Interviewer: The target is emfourin, a bacterial protealysin inhibitor.

Target sequence: MELTISVVRSGGIAGMRTAWDVHLDDSADDAESWRSLIEDCPWDAAPDVAKPDRFVYRITVNDRTVTVPESAIGPWRALTDRVRDAAERAGGPAR

Starting nanobody, numbered sequentially like the target: QVQLVESGGGLVQAGDSLRLSCAASGRTSSTRNMAWFRQAPGKEREFVAAIGGVTGYPYYADSVRGRFTISKDNAKNTVNLRMNSLKSEDTAIYYCAAPRRGQGSLLYTSDGYAYWGQGTQVTVSS

Computed backbone of the complex, before any changes:
Amino acid sequence: MELTISVVRSGGIAGMRTAWDVHLDDSADDAESWRSLIEDCPWDAAPDVAKPDRFVYRITVNDRTVTVPESAIGPWRALTDRVRDAAERAGGPAR
Amino acid sequence: QVQLVESGGGLVQAGDSLRLSCAASGRTSSTRNMAWFRQAPGKEREFVAAIGGVTGYPYYADSVRGRFTISKDNAKNTVNLRMNSLKSEDTAIYYCAAPRRGQGSLLYTSDGYAYWGQGTQVTVSS
């Protein structure tokens, strides 16, 4: 079973966009730890309000997507940090 | 194959504090989410608090935010609920809950949890 994780950070004053992606298949050594981290996240939480001058994060795991303003990133920080770190080891962020 | 046992309930007065503990045994992992729910007589079971197994991030119902603190002790495989400033409406049976592995990411609803303790009674007299 494949696992595809995308984090897109967009916004700020200049309208910047940075994207990080991770792709795992069933043979990945750490697939279970990724799934455990994803399961910690509050996918059933009510949406929060985005602010114009702050970043907004779009987080997609396979076919599930949430949009999380920077002010509400706390519960998602461990996942987004891990995606960024993994993507940067593989070749760095896409702009 | 996960067993959950709650402890720490009792009879207290409004304004008092209590600390509940939930001990997990069987096929358990420190990376598993844990939650507290409560049920008052004649009411449906309602969400109180949850803690992320990997992240340690705490989640609270609005009715308890600022008064209750959830925490975990990985060395003891326990999850704790410190309840301060107790009110009569906090009177309920408190249940510890844990999801089946791979059950998904429903933190705030009882449907997200497969394993439940037998509960511990908390009674708050005014």
């Amino acid at each position: 079973m494949e696992l595809t994780i995308s984090v897109v950070r967009s916004g700020g004053i200049a309208g910047m966009r940075t994207a990080w992606d991770v792709h795992l298949d069933d043979s990945a050594d750490d697939a279970e730890s990724w799934r455990s981290l994803i399961e910690d996240c509050p996918w059933d939480a009510a949406p929060d309000v985005a602010k114009p001058d702050r970043f907004v994060y779009r987080i997609t795991v396979n076919d599930r997507t949430v949009t999380v303003p920077e002010s509400a990133i706390g519960p998602w920080r461990a996942l987004t940090d891990r995606v960024r770190d993994a993507a940067e080891r593989a070749g760095g962020p896409a702009r | 194959q996960v067993q959950l046992v709650e402890s720490g309930g009792g009879l207290v007065q409004a304004g008092d504090s209590l600390r509940l503990s939930c001990a997990a045994s069987g096929r358990t992992s420190s990376t598993r989410n844990m939650a507290w729910f409560r049920q008052a007589p004649g009411k449906e079971r309602e969400f109180v608090a949850a803690i992320g197994g990997v992240t340690g991030y705490p989640y609270y119902a609005d009715s308890v935010r600022g008064r209750f603190t959830i925490s975990k002790d990985n060395a003891k495989n326990t999850v704790n609920l410190r309840m301060n400033s107790l009110k009569s409406e906090d009177t309920a049976i408190y249940y510890c809950a844990a999801p089946r592995r791979g059950q998904g990411s429903l933190l705030y609803t009882s449907d997200g949890y497969a394993y439940w303790g037998q509960g511990t009674q908390v009674t708050v007299s005014s």

Designer: All structures and outcomes here are computed rather than measured, so real binding may differ.

Interviewer: In the binder's CDR2, Y57 rests on the target's G74 and P75, while Y59 contacts P42 and P75 and hydrogen-bonds to D40's backbone. Would swapping in Y57W and Y59I upgrade binding?

Designer: No, a large predicted downgrade, with no reliable binding geometry. Isoleucine cannot make tyrosine's side-chain hydrogen bond, and tryptophan may fit poorly, but either could be responsible. The starting design remains the template, our best so far.

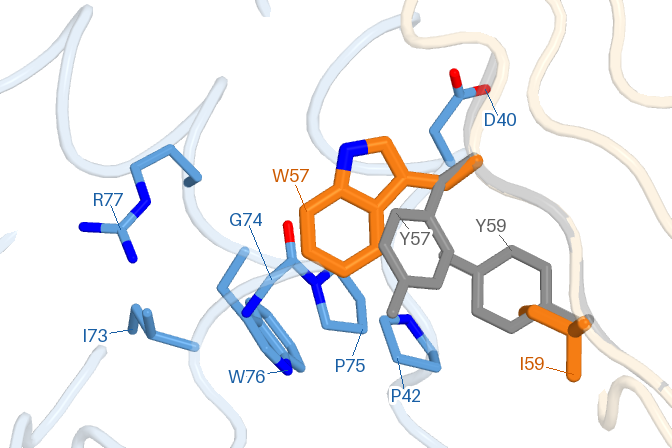
Y57W and Y59I overlaid on the template's pose near target D40, P42 and P75, with old side chains gray, new ones orange and target residues blue. The close-ups each come from a single predicted structure, whose polar contacts are dashed; the text counts only contacts that most of the models share.

Interviewer: The binder's Q103, in CDR3, only grazes the target's E39. How does Q103L affect binding strength?

Designer: Predicted strength decreases, so we keep the template. The variant has no dependable placement, and losing such a faint contact hardly explains why.

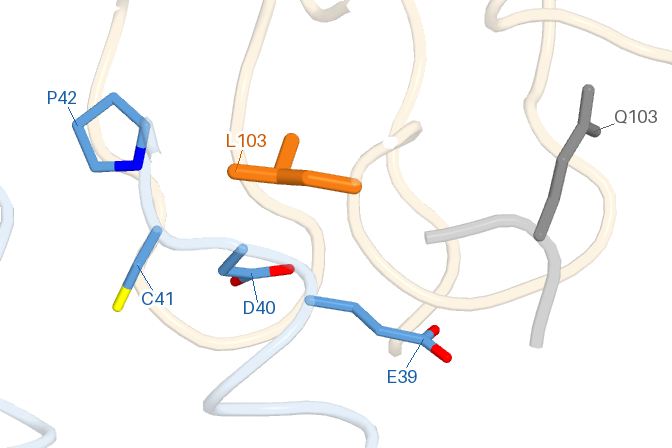
Q103L overlaid on the template's pose near target E39 and D40.

Interviewer: Next door, the binder's G102 hydrogen-bonds through its backbone to the target's E39. How do you rate G102R?

Designer: Harmful, most likely, and we drop it. The predicted complex becomes uncertain. Despite the acids nearby, a positive charge may sit badly close to the binder's R101 and the target's R35.

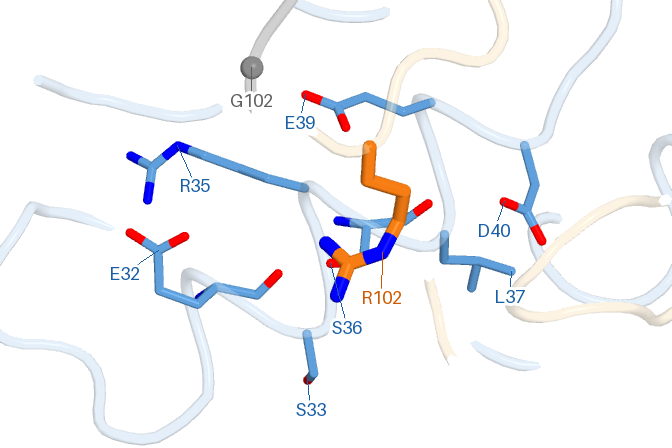
G102R overlaid on the template's pose near target E32, R35 and E39.

Interviewer: S105 in CDR3 lies against the target's E39 and W43. Is S105N a poorer binder than the template?

Designer: Yes, it is predicted to be poorer, with no convincing pose. There may be little room beyond serine's small side chain, so serine stays.

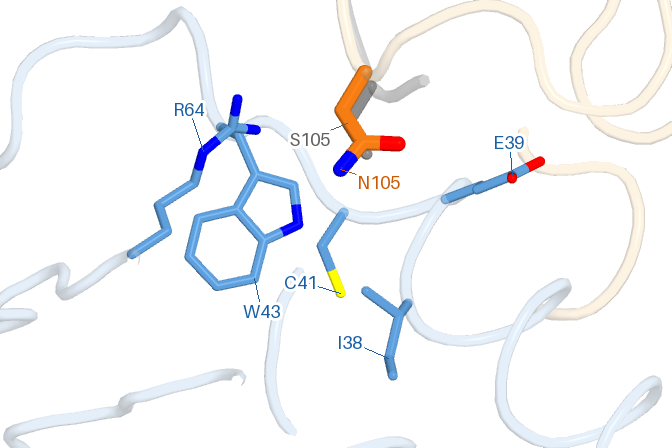
S105N near target E39, C41 and W43.

Interviewer: L107 in CDR3 touches the target's P42, and its backbone hydrogen-bonds to D44. Suppose someone swaps in L107I. Is that an upgrade?

Designer: Yes, a predicted upgrade, and our new template. Both contacts persist, and the binder's T109 gains backbone and side-chain hydrogen bonds to the target's D44. Isoleucine branches close to the backbone, which may steady this stretch of loop.

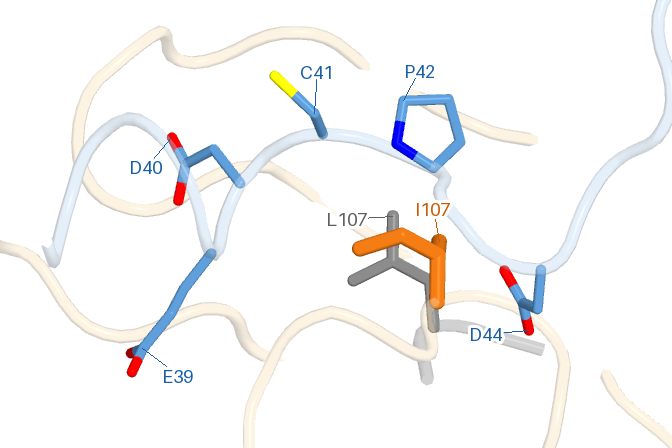
L107I near target P42 and D44.

Interviewer: In CDR3, G104 brushes the target's E39, while Y108 lies on D44 and A45 with a backbone hydrogen bond to D44. What is the impact of G104Y with Y108F?

Designer: Predicted binding strength increases greatly, and both enter the template. The binder's Y104 settles against the target's W43, V61 and R64 and hydrogen-bonds to V61's backbone, while F108 adds contact with P42. The binder's R101 gains a salt bridge to the target's E39, and S105 bonds to E39's backbone, though S105's packing on W43 and T109's side-chain bond to D44 disappear. A ring covering previously unused surface is a plausible reason, but this trial cannot separate the substitutions.

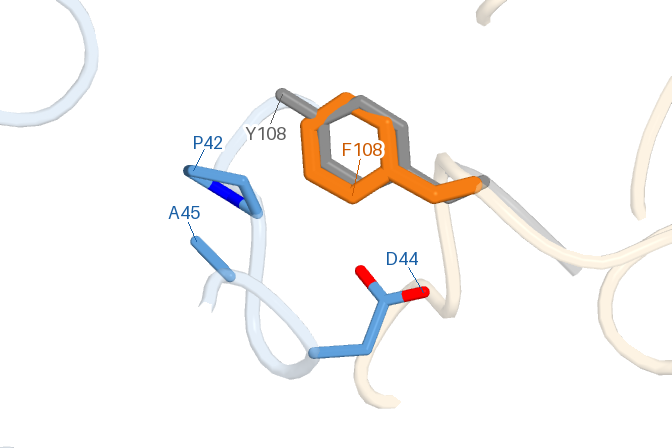
Y108F near target P42, D44 and A45.

Interviewer: The binder's S105 now hydrogen-bonds to the backbones of the target's E39 and W43. How does S105V rate?

Designer: Harmful, according to the prediction, and rejected. Valine touches the target's E39 but makes neither bond. Together with the asparagine result, this suggests the site needs both small size and a hydroxyl.

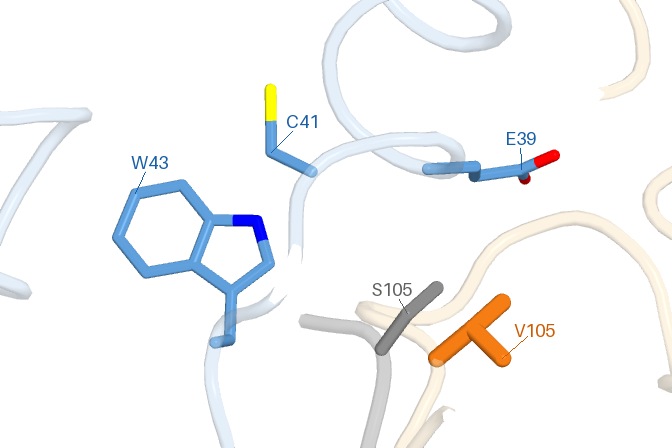
S105V near target E39 and W43.

Interviewer: T31 in CDR1 skims the target's S36 and D40, and the binder's F108 covers P42, D44 and A45. Does T31I with F108L bind more poorly?

Designer: Yes, far more poorly in the prediction, which finds no trustworthy arrangement. Leucine may cover less than the flat ring, or isoleucine may suit its polar surroundings badly. Neither is kept.

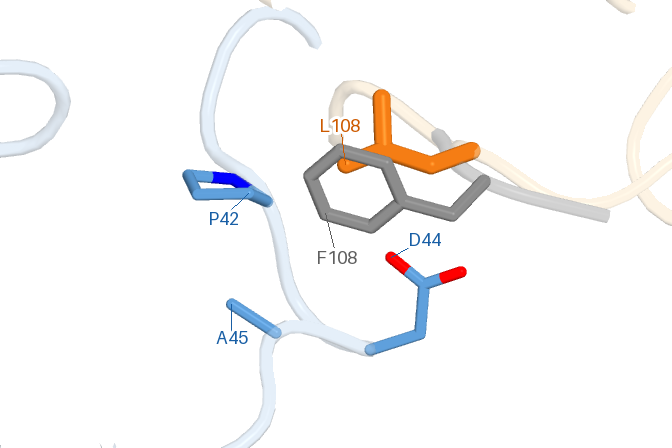
F108L overlaid on the template's pose near target P42, D44 and A45.

Interviewer: Back to the binder's Y57, on the target's G74 and P75. Would Y57L alone be an upgrade?

Designer: No, a steep predicted downgrade without a credible pose, so tyrosine stays. Glycine and proline offer a surface that suits an aromatic face, and being hydrophobic is apparently not enough.

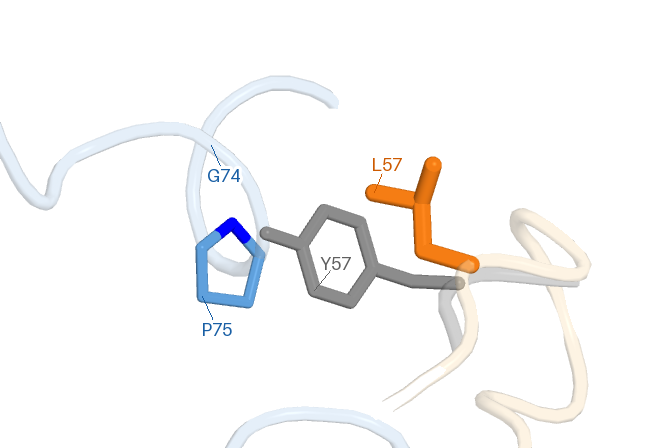
Y57L overlaid on the template's pose near target G74 and P75.

Interviewer: N33 in CDR1 hydrogen-bonds to the backbone of the target's E39, and G52 in CDR2 just reaches D40. What do N33V and G52L do to binding?

Designer: Expected strength falls sharply, and we discard both. The binder's V33 bonds through its backbone to the target's D40, L52 touches P75, and R32 and Y104 gain packing around E39. But the original bond to E39 goes, as do both hydrogen bonds from the binder's T55 to D40 and V54's contact with S36. The added packing probably cannot repay those losses.

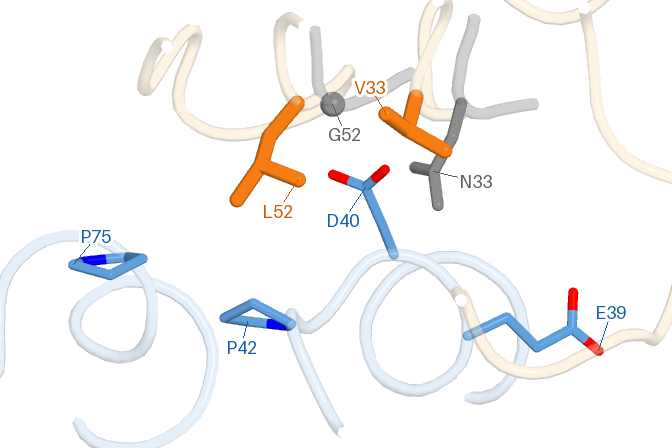
N33V and G52L near target E39, D40 and P75.

Interviewer: T55 in CDR2 holds the target's D40 by backbone and side-chain hydrogen bonds, while the binder's Y104 lies on W43, V61 and R64. Your rating for T55H with Y104M?

Designer: Very harmful, most likely, with no reliable complex predicted, so the template stands. One substitution removes a compact hydroxyl partner for aspartate, the other a hydrogen-bonding ring. Either could explain it.

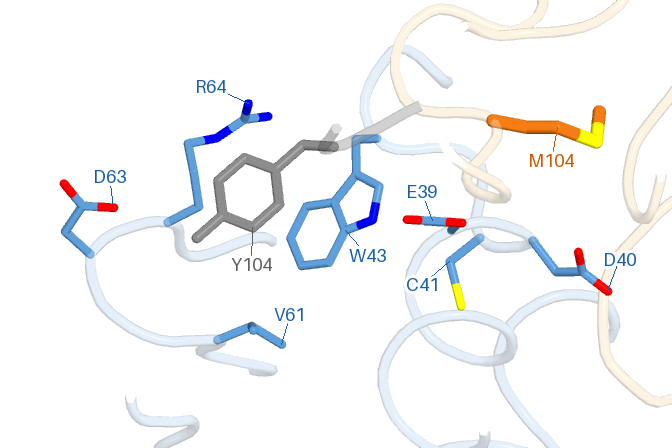
Y104M overlaid on the template's pose near target W43, V61 and R64.

Interviewer: The binder's Q103 still only grazes the target's E39. On the present template, is Q103L a poorer binder?

Designer: No, it is predicted to bind better and becomes the template. The binder's L103 nestles against the target's L3, R35 and I38, and R101 adds packing on E39. This same substitution hurt the starting design. The intervening changes, perhaps the neighboring Y104, may position the loop so leucine can reach this largely hydrophobic patch.

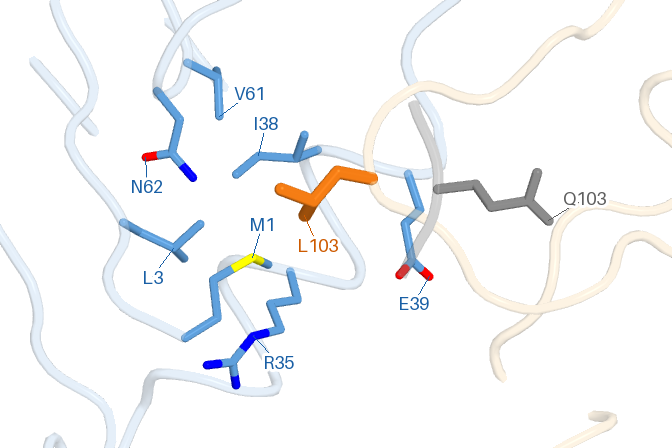
Q103L near target L3, R35 and I38.

Interviewer: Suppose the binder's Y57, still on the target's G74 and P75, takes Y57R. An upgrade?

Designer: No, a major predicted downgrade, which we leave behind. Arginine touches the same residues, and the binder's T31 even gains a hydrogen bond to the target's S36, so the contacts don't explain it. A flexible, charged chain may be a poor stand-in for the ring.

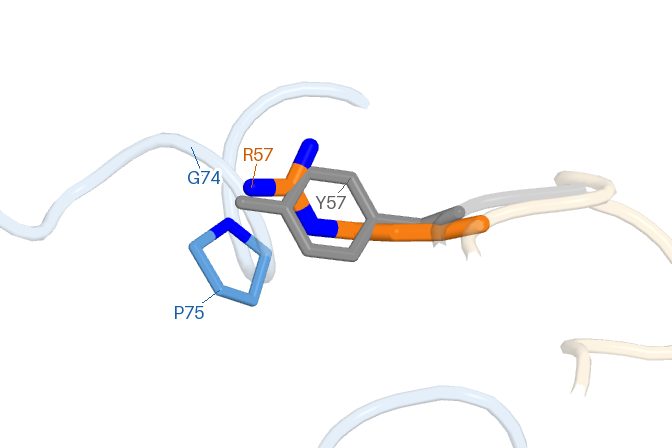
Y57R near target G74 and P75.

Interviewer: The binder's G102 now only brushes the target's E39, and F108 covers P42, D44 and A45. What is the impact of G102L with F108Y?

Designer: Predicted strength is essentially unaffected, so the template stays. The binder's L102 adds little, Y108 loses the target's P42, and T109 bonds to D44 again. The binder's V54 and L103 lose the target's L37 and R35 respectively, and R101 nears the like-charged R35. Tolerating tyrosine here hints that G104Y drove the earlier paired gain, though G102L complicates the comparison.

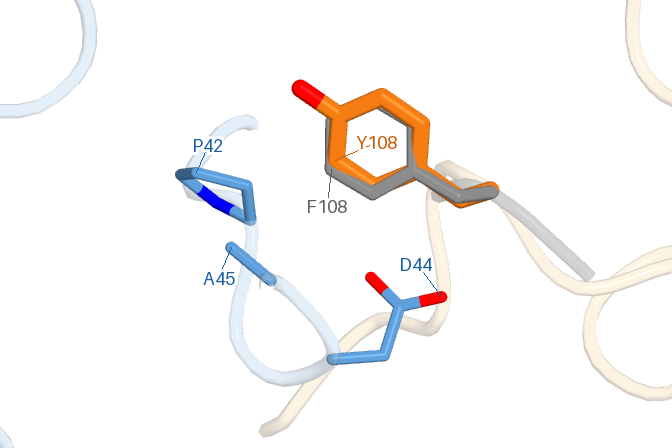
F108Y near target P42, D44 and A45.

Interviewer: With the binder's G102 skimming the target's E39 and L106 touching D44, how do you rate G102P plus L106T?

Designer: Neutral, most likely, and not carried forward. The binder's P102 grazes the target's R35 and E39, and T106 still touches D44. The binder's R101 gains a backbone hydrogen bond to R35 but also approaches its positive charge, effects that may cancel.

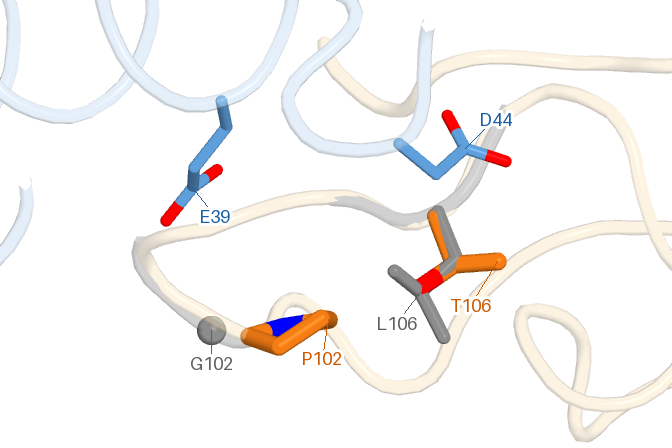
G102P and L106T near target E39 and D44.

Interviewer: V54 in CDR2 rests on the target's S36 and L37, with a backbone bond to D40. The binder's I107 touches P42, with a backbone bond to D44. Is V54N with I107Q poorer?

Designer: Yes, much poorer by prediction, so both are dropped. The binder's N54 loses the target's L37, and Q107 merely touches D44, giving up P42 and the bond. The binder's S105 loses both hydrogen bonds, and L106 shifts from the target's D44 to C41. Polar amides probably suit these hydrophobic contacts badly, though their shares are unclear.

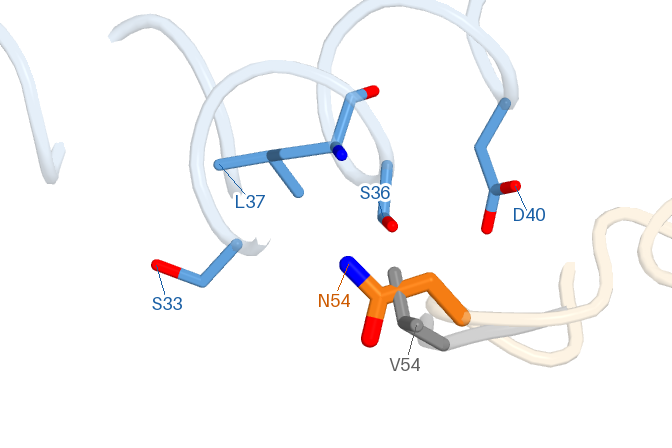
V54N near target S36, L37 and D40.

Interviewer: The binder's Y104 lies on the target's W43, V61 and R64, hydrogen-bonding to V61's backbone and now D63. F108 covers P42, D44 and A45. Would Y104W with F108L be an upgrade?

Designer: No, a large downgrade is expected, and the template holds. The binder's W104 keeps the target's W43 and R64 but loses V61 and both bonds. The binder's L108 loses P42, and L103 loses R35. Tyrosine's hydroxyl and the ring at 108 may both matter.

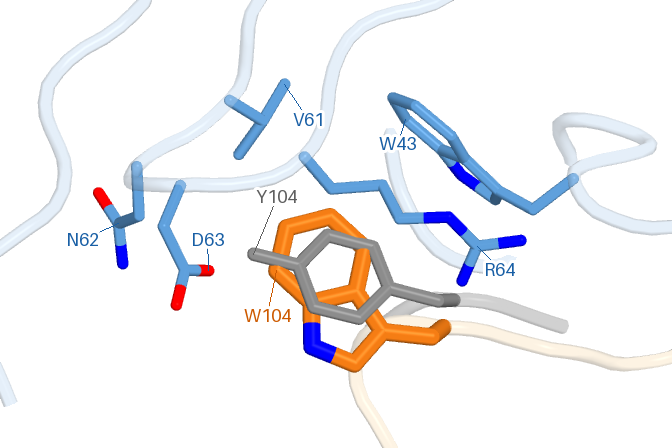
Y104W near target W43, V61, D63 and R64.

Interviewer: What does Y57K do, replacing the binder's ring on the target's G74 and P75?

Designer: Predicted strength drops steeply and the pose becomes uncertain, so tyrosine remains. Like leucine and arginine, lysine lacks the aromatic face this spot seems to prefer.

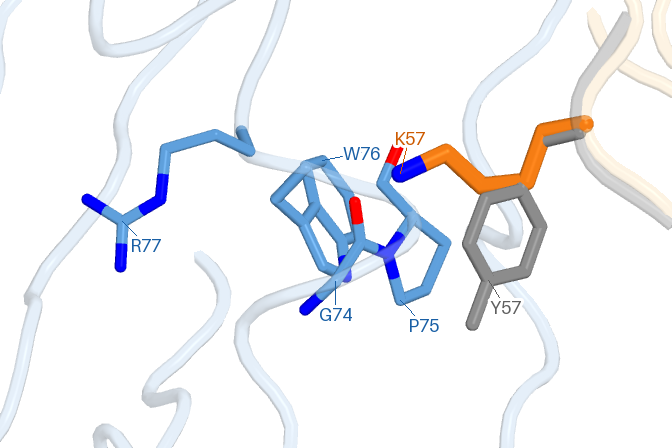
Y57K overlaid on the template's pose near target G74 and P75.

Interviewer: Which design is best overall?

Designer: The one carrying Q103L, G104Y, L107I and Y108F, all in CDR3. It is predicted to bind far better than the start, with a confidently modelled interface.

Its sequence: QVQLVESGGGLVQAGDSLRLSCAASGRTSSTRNMAWFRQAPGKEREFVAAIGGVTGYPYYADSVRGRFTISKDNAKNTVNLRMNSLKSEDTAIYYCAAPRRGLYSLIFTSDGYAYWGQGTQVTVSS

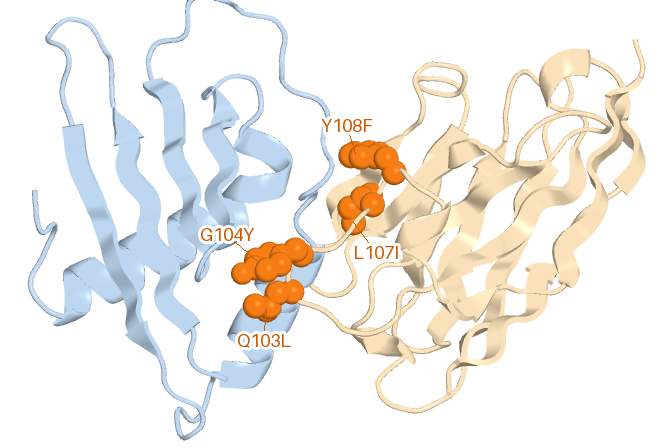
The whole final complex, with the target pale blue, the binder pale orange and the changed side chains as orange spheres.

Interviewer: What does this target want from a binder?

Designer: The predictions favor hydrogen bonds along the target's stretch from E39 to D44, flanked by well-fitted nonpolar contacts. The binder's N33 and small, hydroxyl-bearing S105 engage E39's backbone. Its G53, V54, T55 and Y59 hold the target's D40, and the backbones of 107 and 108 hold D44. The binder's R101 pairs with the target's E32 and E39.

Around these, they favor binder tyrosines at 57, over the target's G74 and P75, and at 104, against W43 and V61. They also favor valine at 54, isoleucine at 107, a ring at 108 and, once the rest of CDR3 is in place, leucine at 103.

Binder positions 102 and 106 look more forgiving, although arginine at 102 hurts the starting design. The predictions argue against replacing Y57 with aliphatic or positively charged residues or enlarging S105. Less certainly, since those substitutions come in pairs, they discourage polar amides at 54 and 107 and trading the hydrogen bonds around the target's D40 for bulk.